The target is a VapC9 PIN-like domain-containing protein from Thermoproteaceae.

Target sequence: MILRRKGVSVVLAPASLEGVSCLYVDVNSVAAALGDPEELFRSMASFPGRAVLVVDAWHESHLPLARRYLDLCRRWVVDCVLSESKPAEALAAELACRDQCAVLSRDVDVVRAVGGCGVPVFLFVRGRVWRVVSFELR

Starting minibinder sequence: SEDERLKRRLREAVAGQFEVFRANSSEEELRSDEVIGEFLREVVRGAARRIPSARERVRLAELYHELEAELQAEVRARLQ

A model of the two together, with the target as the first chain:
């Protein structure tokens, strides 16, 4: 599948997170696509590798939702961090590059944020996970 | 039962990580309920990664939520 948004063209292949040993997740973008956001946290509790959920907290309007997501992090015993100075997809990409882990987001800006660091990029689009196979920046 | 097995696994994991936790924490940190809680959650996450069954990994998180206060009291008692 080819997706074009925000000056990025990405080629996507159907994928799963099987075999991914460590993962950074842009929580706000992925959870927004679910009817029940708790489903994401429960899914991450079942993830067999190391996962860190990155939560938007860089604007005051984010704080009520960030508080709810932190409660879900505690409830499902998943590792979560607040992104207090930048968008969550940007921090998730930065941490994934630092640790050489995969990154999962619904926002194609994560592709731009990862840049050339070579980590696996997954997008949650149309209710499922896709692997970014290739991309072009415009 | 599955729950009893998972509870035993959790308690064994806590016991196995306790000395490392104590050695790497300051006296001030060891007095903090929040620090002890983070230790326990990290132990749960580590134990879950060693469990092959996705259903059991989720069940371990549920059981920890039920046992959290008891486990925290046990860690605090051992720090005495």
């Amino acid at each position: 599948m080819i997706l074009r948004r925000k000056g990025v063209s990405v080629v996507l292949a159907p994928a799963s997170l099987e075999g991914v040993s460590c993962l950074y997740v842009d929580v706000n973008s992925v959870a927004a696509a679910l009817g029940d956001p708790e489903e994401l946290f429960r899914s991450m509790a079942s993830f067999p590798g190391r996962a860190v959920l990155v939560v938007d907290a860089w604007h005051e309007s984010h704080l009520p939702l960030a508080r709810r997501y932190l409660d879900l992090c505690r409830r499902w015993v998943v590792d979560c961090v607040l992104s207090e100075s930048k968008p969550a997809e940007a921090l998730a990409a930065e941490l994934a590059c630092r640790d050489q882990c995969a990154v999962l987001s619904r926002d194609v800006d994560v592709v731009r944020a990862v840049g050339g660091c070579g980590v696996p990029v997954f997008l949650f689009v149309r209710g499922r996970v896709w692997r970014v196979v290739s991309f072009e920046l415009r | 039962s599955e729950d009893e097995r998972l509870k035993r696994r959790l308690r064994e994991a806590v016991a196995g990580q306790f000395e490392v936790f104590r050695a790497n924490s300051s006296e001030e940190e060891l007095r903090s309920d929040e620090v002890i809680g983070e230790f326990l959650r990290e132990v749960v996450r580590g134990a879950a990664r060693r469990i092959p069954s996705a259903r059991e990994r989720v069940r371990l998180a549920e059981l920890y939520h039920e046992l959290e206060a008891e486990l925290q009291a046990e860690v605090r008692a051992r720090l005495q």

Every structure and binding outcome described here comes from a computed prediction, and none has been measured.

Round 1 makes the binder mutation R45N, and predicted affinity is far lower. In the starting design, R45 on the binder's third helix lies against the target loop residues V77, V78 and D79. Asparagine lacks both the reach and the positive charge that probably suit this greasy stretch and its acidic end. The variant finds no convincing pose, so the starting sequence remains the working design.

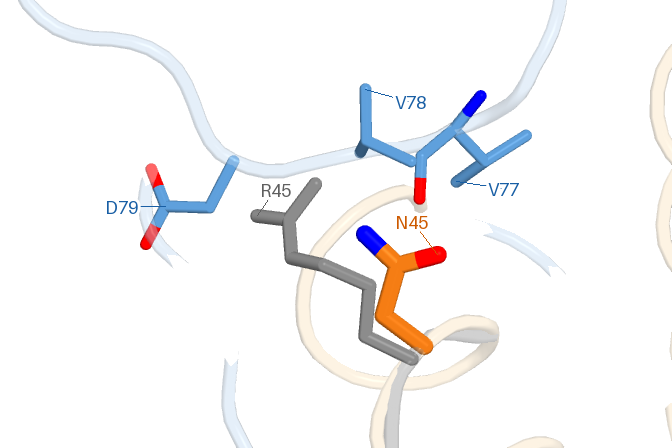
R45N laid onto the earlier pose near target V77, V78 and D79, with the old side chain gray, the new one orange and target residues blue. In every panel, a dashed line is a polar contact in that particular model; only those that persist from model to model count as bonds in the text.

Round 2 tries Y64D, which also gives a far lower predicted affinity. Y64, on the binder's fourth helix, rests against target V77. Aspartate replaces a broad ring with a short, charged group, plausibly a poor neighbor for valine. No reliable complex emerges, and Y64 stays.

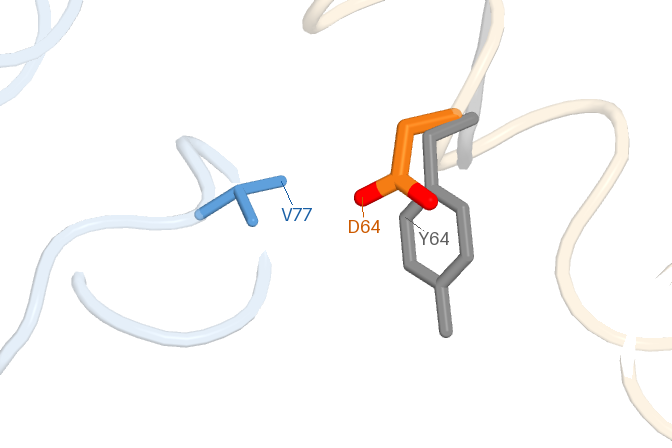
Y64D placed on the earlier pose beside target V77.

With V44W in round 3, predicted affinity falls steeply. Binder V44 meets target V77 from the third helix, one small hydrophobic side chain against another. Tryptophan is also hydrophobic, but may be too bulky for the space. Its placement on the target is uncertain, and the mutation is dropped.

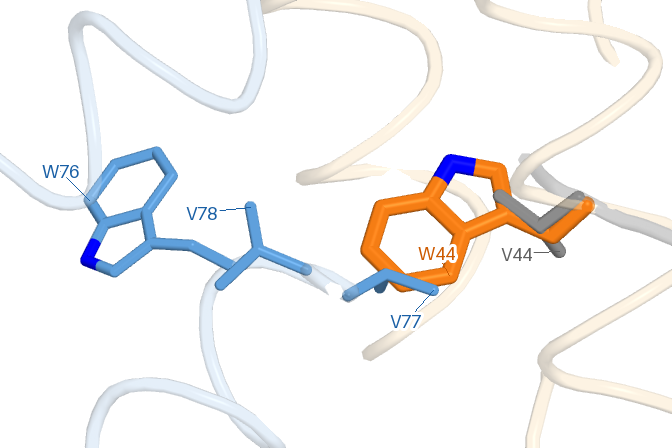
V44W overlaid on the earlier pose with target W76, V77 and V78.

Round 4 introduces A48R, and predicted affinity is higher. The alanine, on the binder's third helix, had no lasting contact with the target. Arginine reaches across to lie against target A45 and hydrogen-bond to the backbone of A45, W76 and V77. Backbone carbonyls near helix ends are often free to accept hydrogen bonds, and arginine can donate to several at once. This likely outweighs the contact lost between binder A61 and target V77. R48 joins the working design.

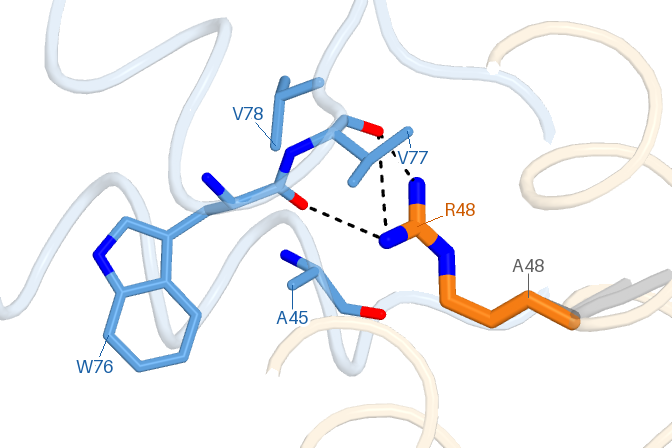
A48R with target A45, W76, V77 and V78.

In round 5, R41I lowers predicted affinity. Both arginine and isoleucine touch target V77 from this third-helix position, but contacts disappear elsewhere. Binder R45 leaves V77, and binder H65 loses both its packing against target R75 and its hydrogen bond to that residue's backbone. The shorter, branched side chain may subtly change how the binder sits. R41 is retained.

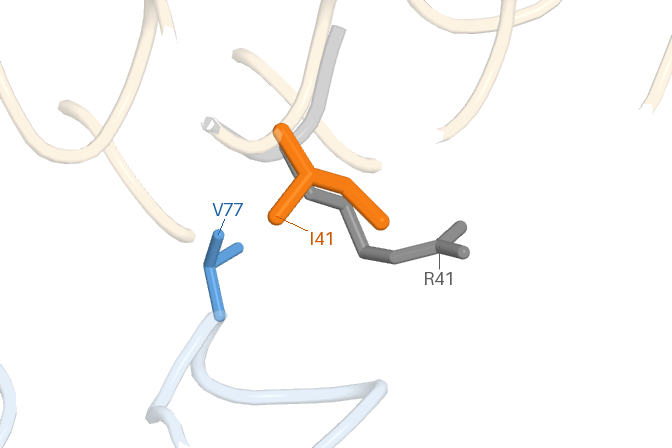
R41I next to target V77.

Round 6 tests R48F, for which predicted affinity is far lower. Phenylalanine offers bulk but cannot donate the side-chain hydrogen bonds that arginine makes to the backbone of target A45, W76 and V77. The variant has no dependable pose, suggesting that this site needs polar partners more than filling. The working design keeps R48.

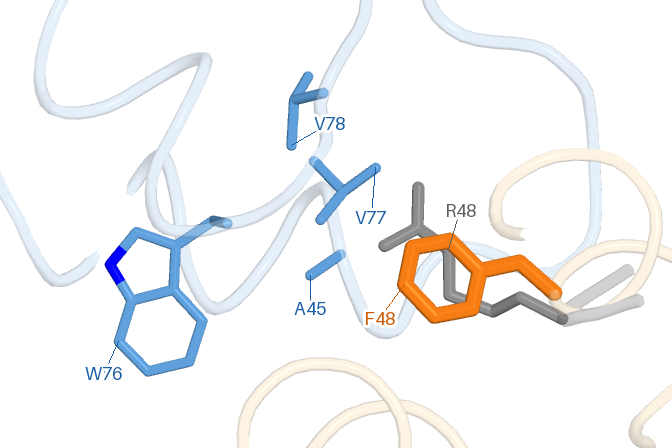
R48F set on the earlier pose among target A45, W76, V77 and V78.

Round 7 pairs A61F with Y64K, and predicted affinity drops sharply. On the binder's fourth helix, A61 sits against target W76, while Y64 now only grazes V77. A ring could crowd the first site, and lysine brings charge to the second. With no credible complex to inspect, the two effects cannot be separated, and both mutations are discarded.

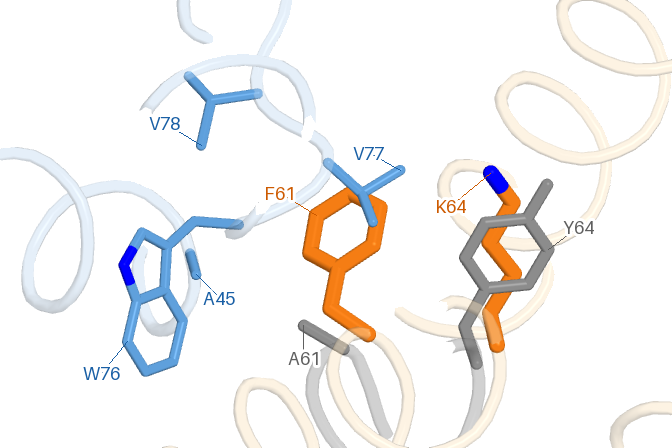
A61F and Y64K laid onto the earlier pose with target A45, W76, V77 and V78.

Round 8 combines R55E and E56Q, giving a higher predicted affinity. Neither of these fourth-helix positions has a stable target contact before or after, so the contacts do not explain the gain. The pair makes the binder slightly more negative and could affect the helix itself, but neither mutation can be credited alone. Both are carried forward.

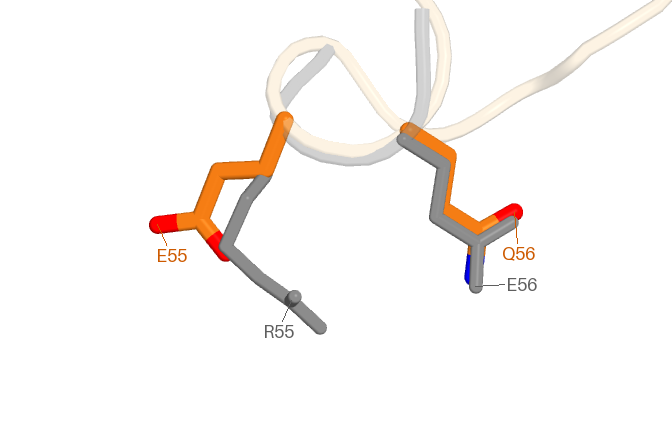
R55E and E56Q, with no target residue near enough to be drawn.

For V58Q in round 9, predicted affinity is much lower. Binder V58, on the fourth helix, nestles against target R42, S46 and W76. A compact nonpolar side chain seems to fit between the tryptophan ring and the neighboring helix better than a longer, polar amide. The modelled binding mode becomes unreliable, and V58 remains.

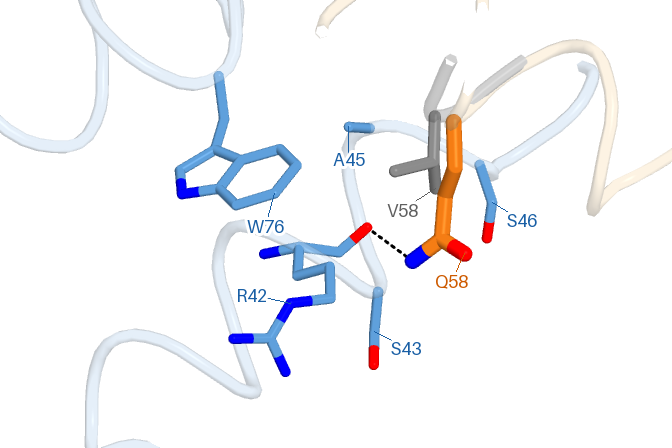
V58Q among target R42, S43, A45, S46 and W76.

Round 10 brings A23R and E62V together, and predicted affinity rises. Position 23, on the binder's first helix, makes no persistent target contact as either residue. Position 62, on the fourth, only brushes target W76 before and after. Removing a charge beside that ring might help, but the contacts show no clear cause and neither mutation is tested alone. The working design takes both.

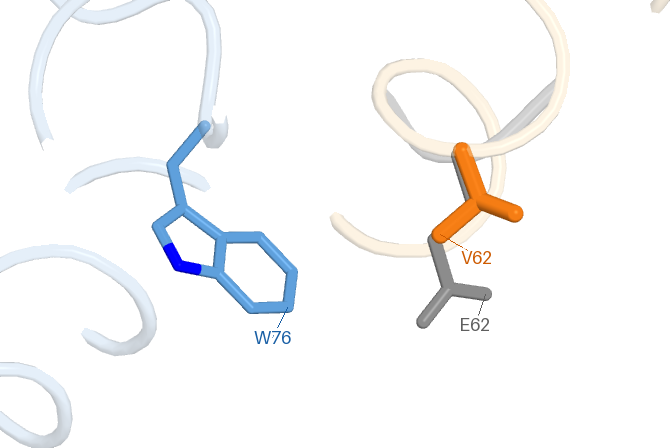
E62V beside target W76.

Round 11 makes R41D and R57W, with far lower predicted affinity as the result. Binder R41 lies on target V77, close to the like charge of target R74. Binder R57, on the fourth helix, hydrogen-bonds to the backbone of target S46 and packs against S46 and P48. Aspartate would remove the repulsion but shorten the reach toward V77, while tryptophan is unlikely to reproduce the bond. The pair yields no trustworthy pose and is set aside.

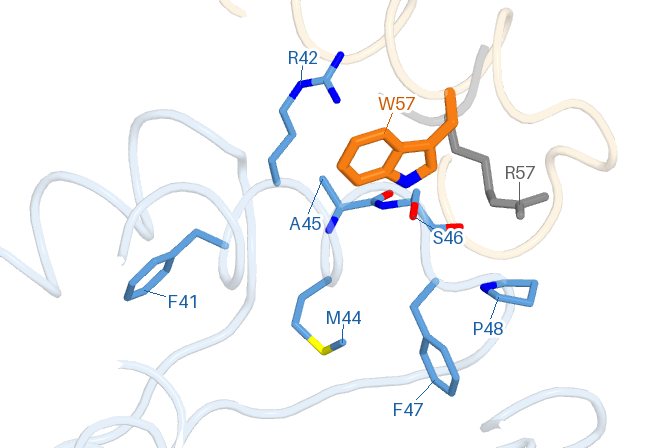
R57W on the earlier pose, with target F41, R42 and M44 through P48.

In round 12, R41V and R48H leave predicted affinity far lower. Valine shortens the binder side chain that meets target V77. Histidine can form hydrogen bonds, but is probably too short to bridge the backbone of target A45, W76 and V77 as arginine does. The complex is no longer well defined, either mutation could be responsible, and neither is kept.

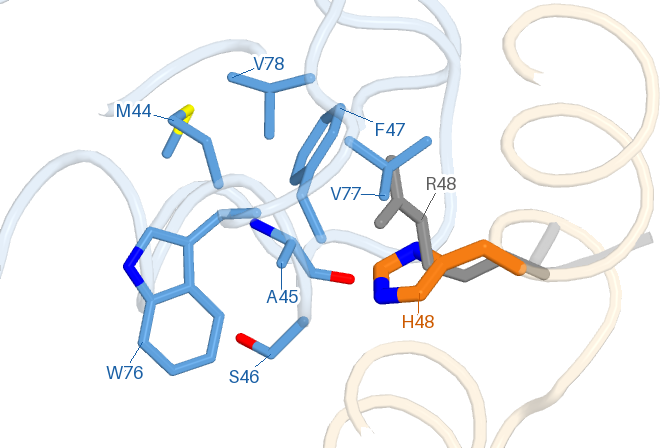
R48H overlaid on the earlier pose near target M44 through F47 and W76 through V78.

Round 13 tries R41K with R48P, and predicted affinity again falls a long way. Lysine preserves the charge and much of the length that binder position 41 presents to target V77. Proline, however, cannot donate the hydrogen bonds of R48 and tends to disrupt helices. It is the likelier culprit, though the pairing does not prove this. No firm pose is found, and the working design is unchanged.

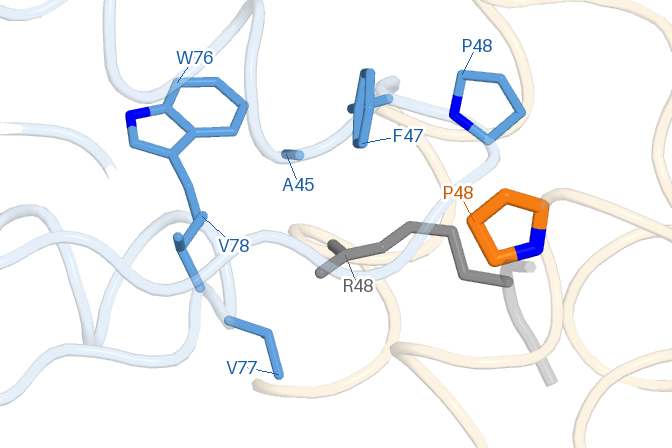
R48P with target A45, F47, P48, W76, V77 and V78.

Predicted affinity for R41Y with R48K, in round 14, is far lower. Tyrosine puts a rigid ring where a flexible binder side chain met target V77. Lysine keeps the charge at position 48, but its single amino group is less able than arginine's broad tip to span several backbone sites. Charge alone may be insufficient, although the change at 41 clouds that reading. The pose is doubtful, and both arginines stay.

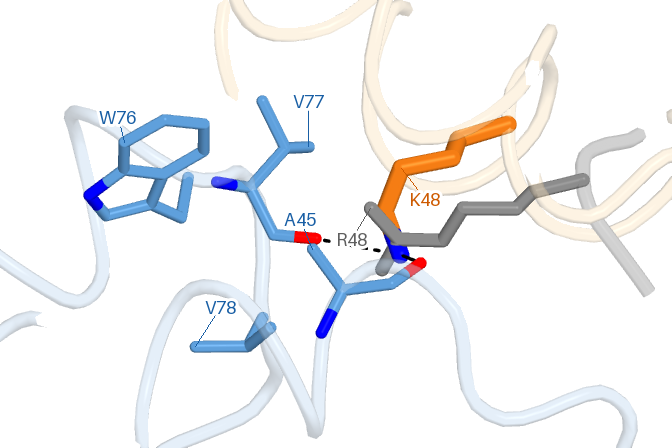
R48K near target A45, W76, V77 and V78.

Round 15 combines R48A and R49Y, and predicted affinity is greatly reduced. Alanine gives up the hydrogen bonds gained in round 4. Tyrosine replaces the third-helix arginine that lies along target G49 and R50. The starting design had a pose with alanine at 48, whereas this variant has no convincing one, hinting that R49Y adds to the loss. The pair is rejected.

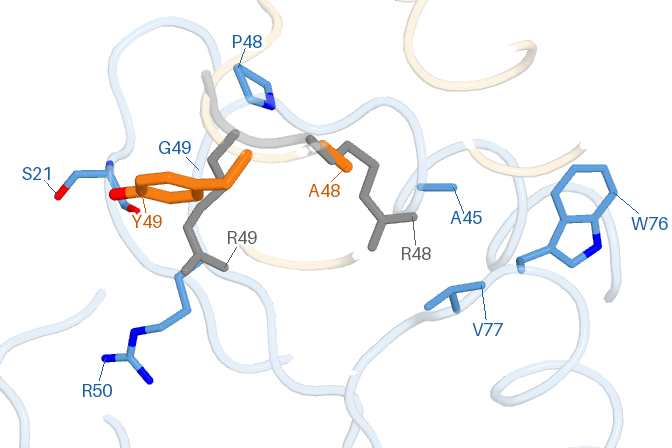
R48A and R49Y laid onto the earlier pose with target S21, A45, P48, G49, R50, W76 and V77.

Round 16 tests R41L and V58W, which give a much lower predicted affinity. Binder V58 is by now surrounded by target R42, A45, S46 and W76, and tryptophan may overfill that space. Leucine at 41 could still meet target V77, but so did the unfavorable isoleucine. The binder has no secure placement, the blame cannot be divided, and neither mutation is adopted.

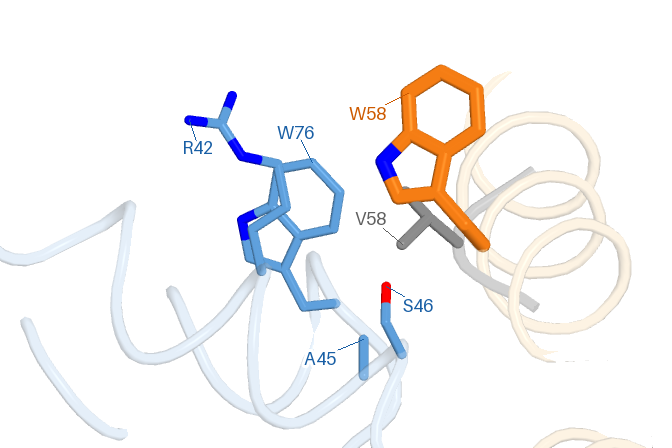
V58W among target R42, A45, S46 and W76.

With R57W and V58A in round 17, predicted affinity is far lower. These adjacent binder positions both meet target S46. Tryptophan removes the arginine that bonds to its backbone, while alanine offers less surface to target W76 and its neighbors. Either loss could account for the lack of a reliable pose. The working design retains R57 and V58.

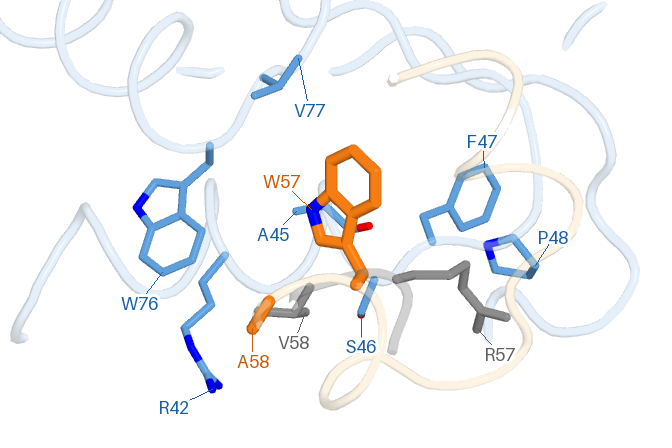
R57W and V58A placed on the earlier pose with target R42, A45 through P48, W76 and V77.

Round 18 pairs R41W with R49M, and predicted affinity declines steeply. Tryptophan adds bulk beside target V77, and methionine offers a flexible but uncharged chain to target G49 and R50. Both remove a positive charge from near a target arginine, yet no credible complex forms, so easing repulsion appears not to be enough. Both mutations are dropped.

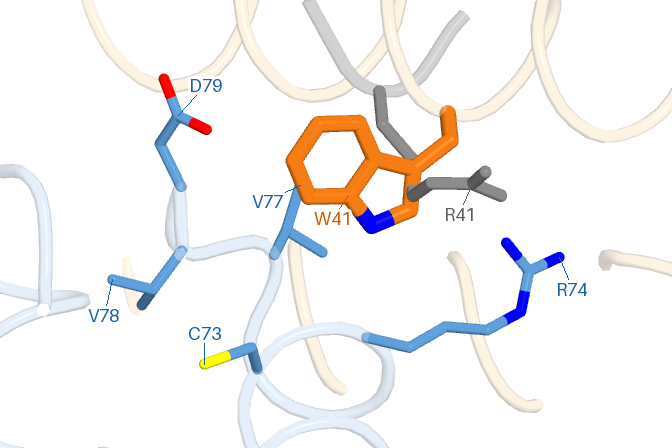
R41W with target C73, R74, V77, V78 and D79.

Round 19 makes R57S, and predicted affinity is far lower. Serine is polar, but probably too short to reach the backbone of target S46 or to cover P48 as arginine does. The pose becomes uncertain with this single mutation, which supports a role for binder R57 in its own right. It stays in the working design.

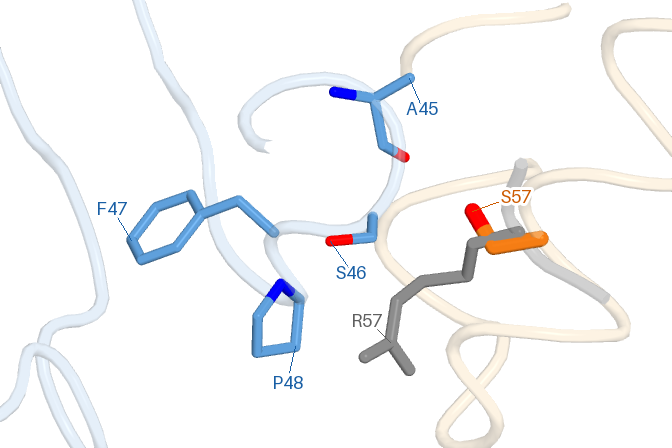
R57S overlaid on the earlier pose near target A45, S46, F47 and P48.

The best design overall is the one from round 10, carrying A23R, A48R, R55E, E56Q and E62V. Its predicted affinity is far higher than that of the start, and its interface is modelled with confidence.

Final sequence: SEDERLKRRLREAVAGQFEVFRRNSSEEELRSDEVIGEFLREVVRGARRRIPSAEQRVRLAVLYHELEAELQAEVRARLQ

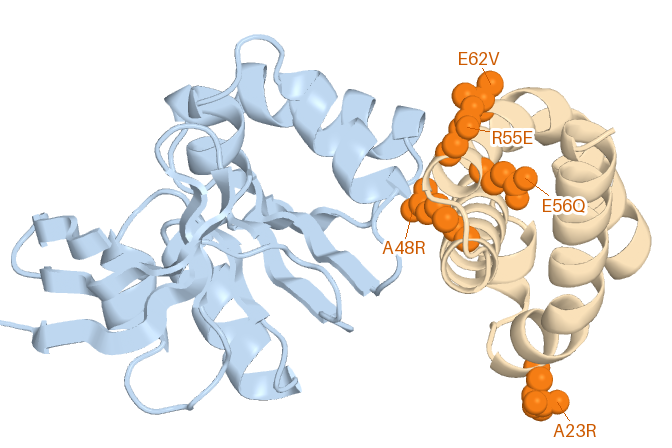
The final complex, with the target pale blue, the binder pale orange and the side chains that differ from the start shown as orange spheres.

The predictions favor a binder whose third and fourth helices cover target W76 and V77 while hydrogen-bonding to the nearby backbone. Arginine at binder position 48 is the clearest gain, linking target A45, W76 and V77. Arginine at 57 holds the backbone of target S46, and H65 bonds to that of target R74 and R75.

Around these bonds, the predictions favor compact nonpolar side chains: valine at binder 44 against target V77, valine at 58 against W76 and the helix bearing S46, and, less certainly, alanine at 61. Long arginines are preferred at binder 45, along the target's V77 to D79 loop, and at 41, despite the nearby target R74. Arginine at 49 is worth keeping, though it was changed only in pairs. The mutations at 23, 55, 56 and 62 help as pairs, for reasons the contacts leave open.

The changes to avoid, on these predictions, are shortening the interface arginines, putting large rings at 44 or 48, placing a polar amide at 58, and trading the tyrosine at 64 for aspartate.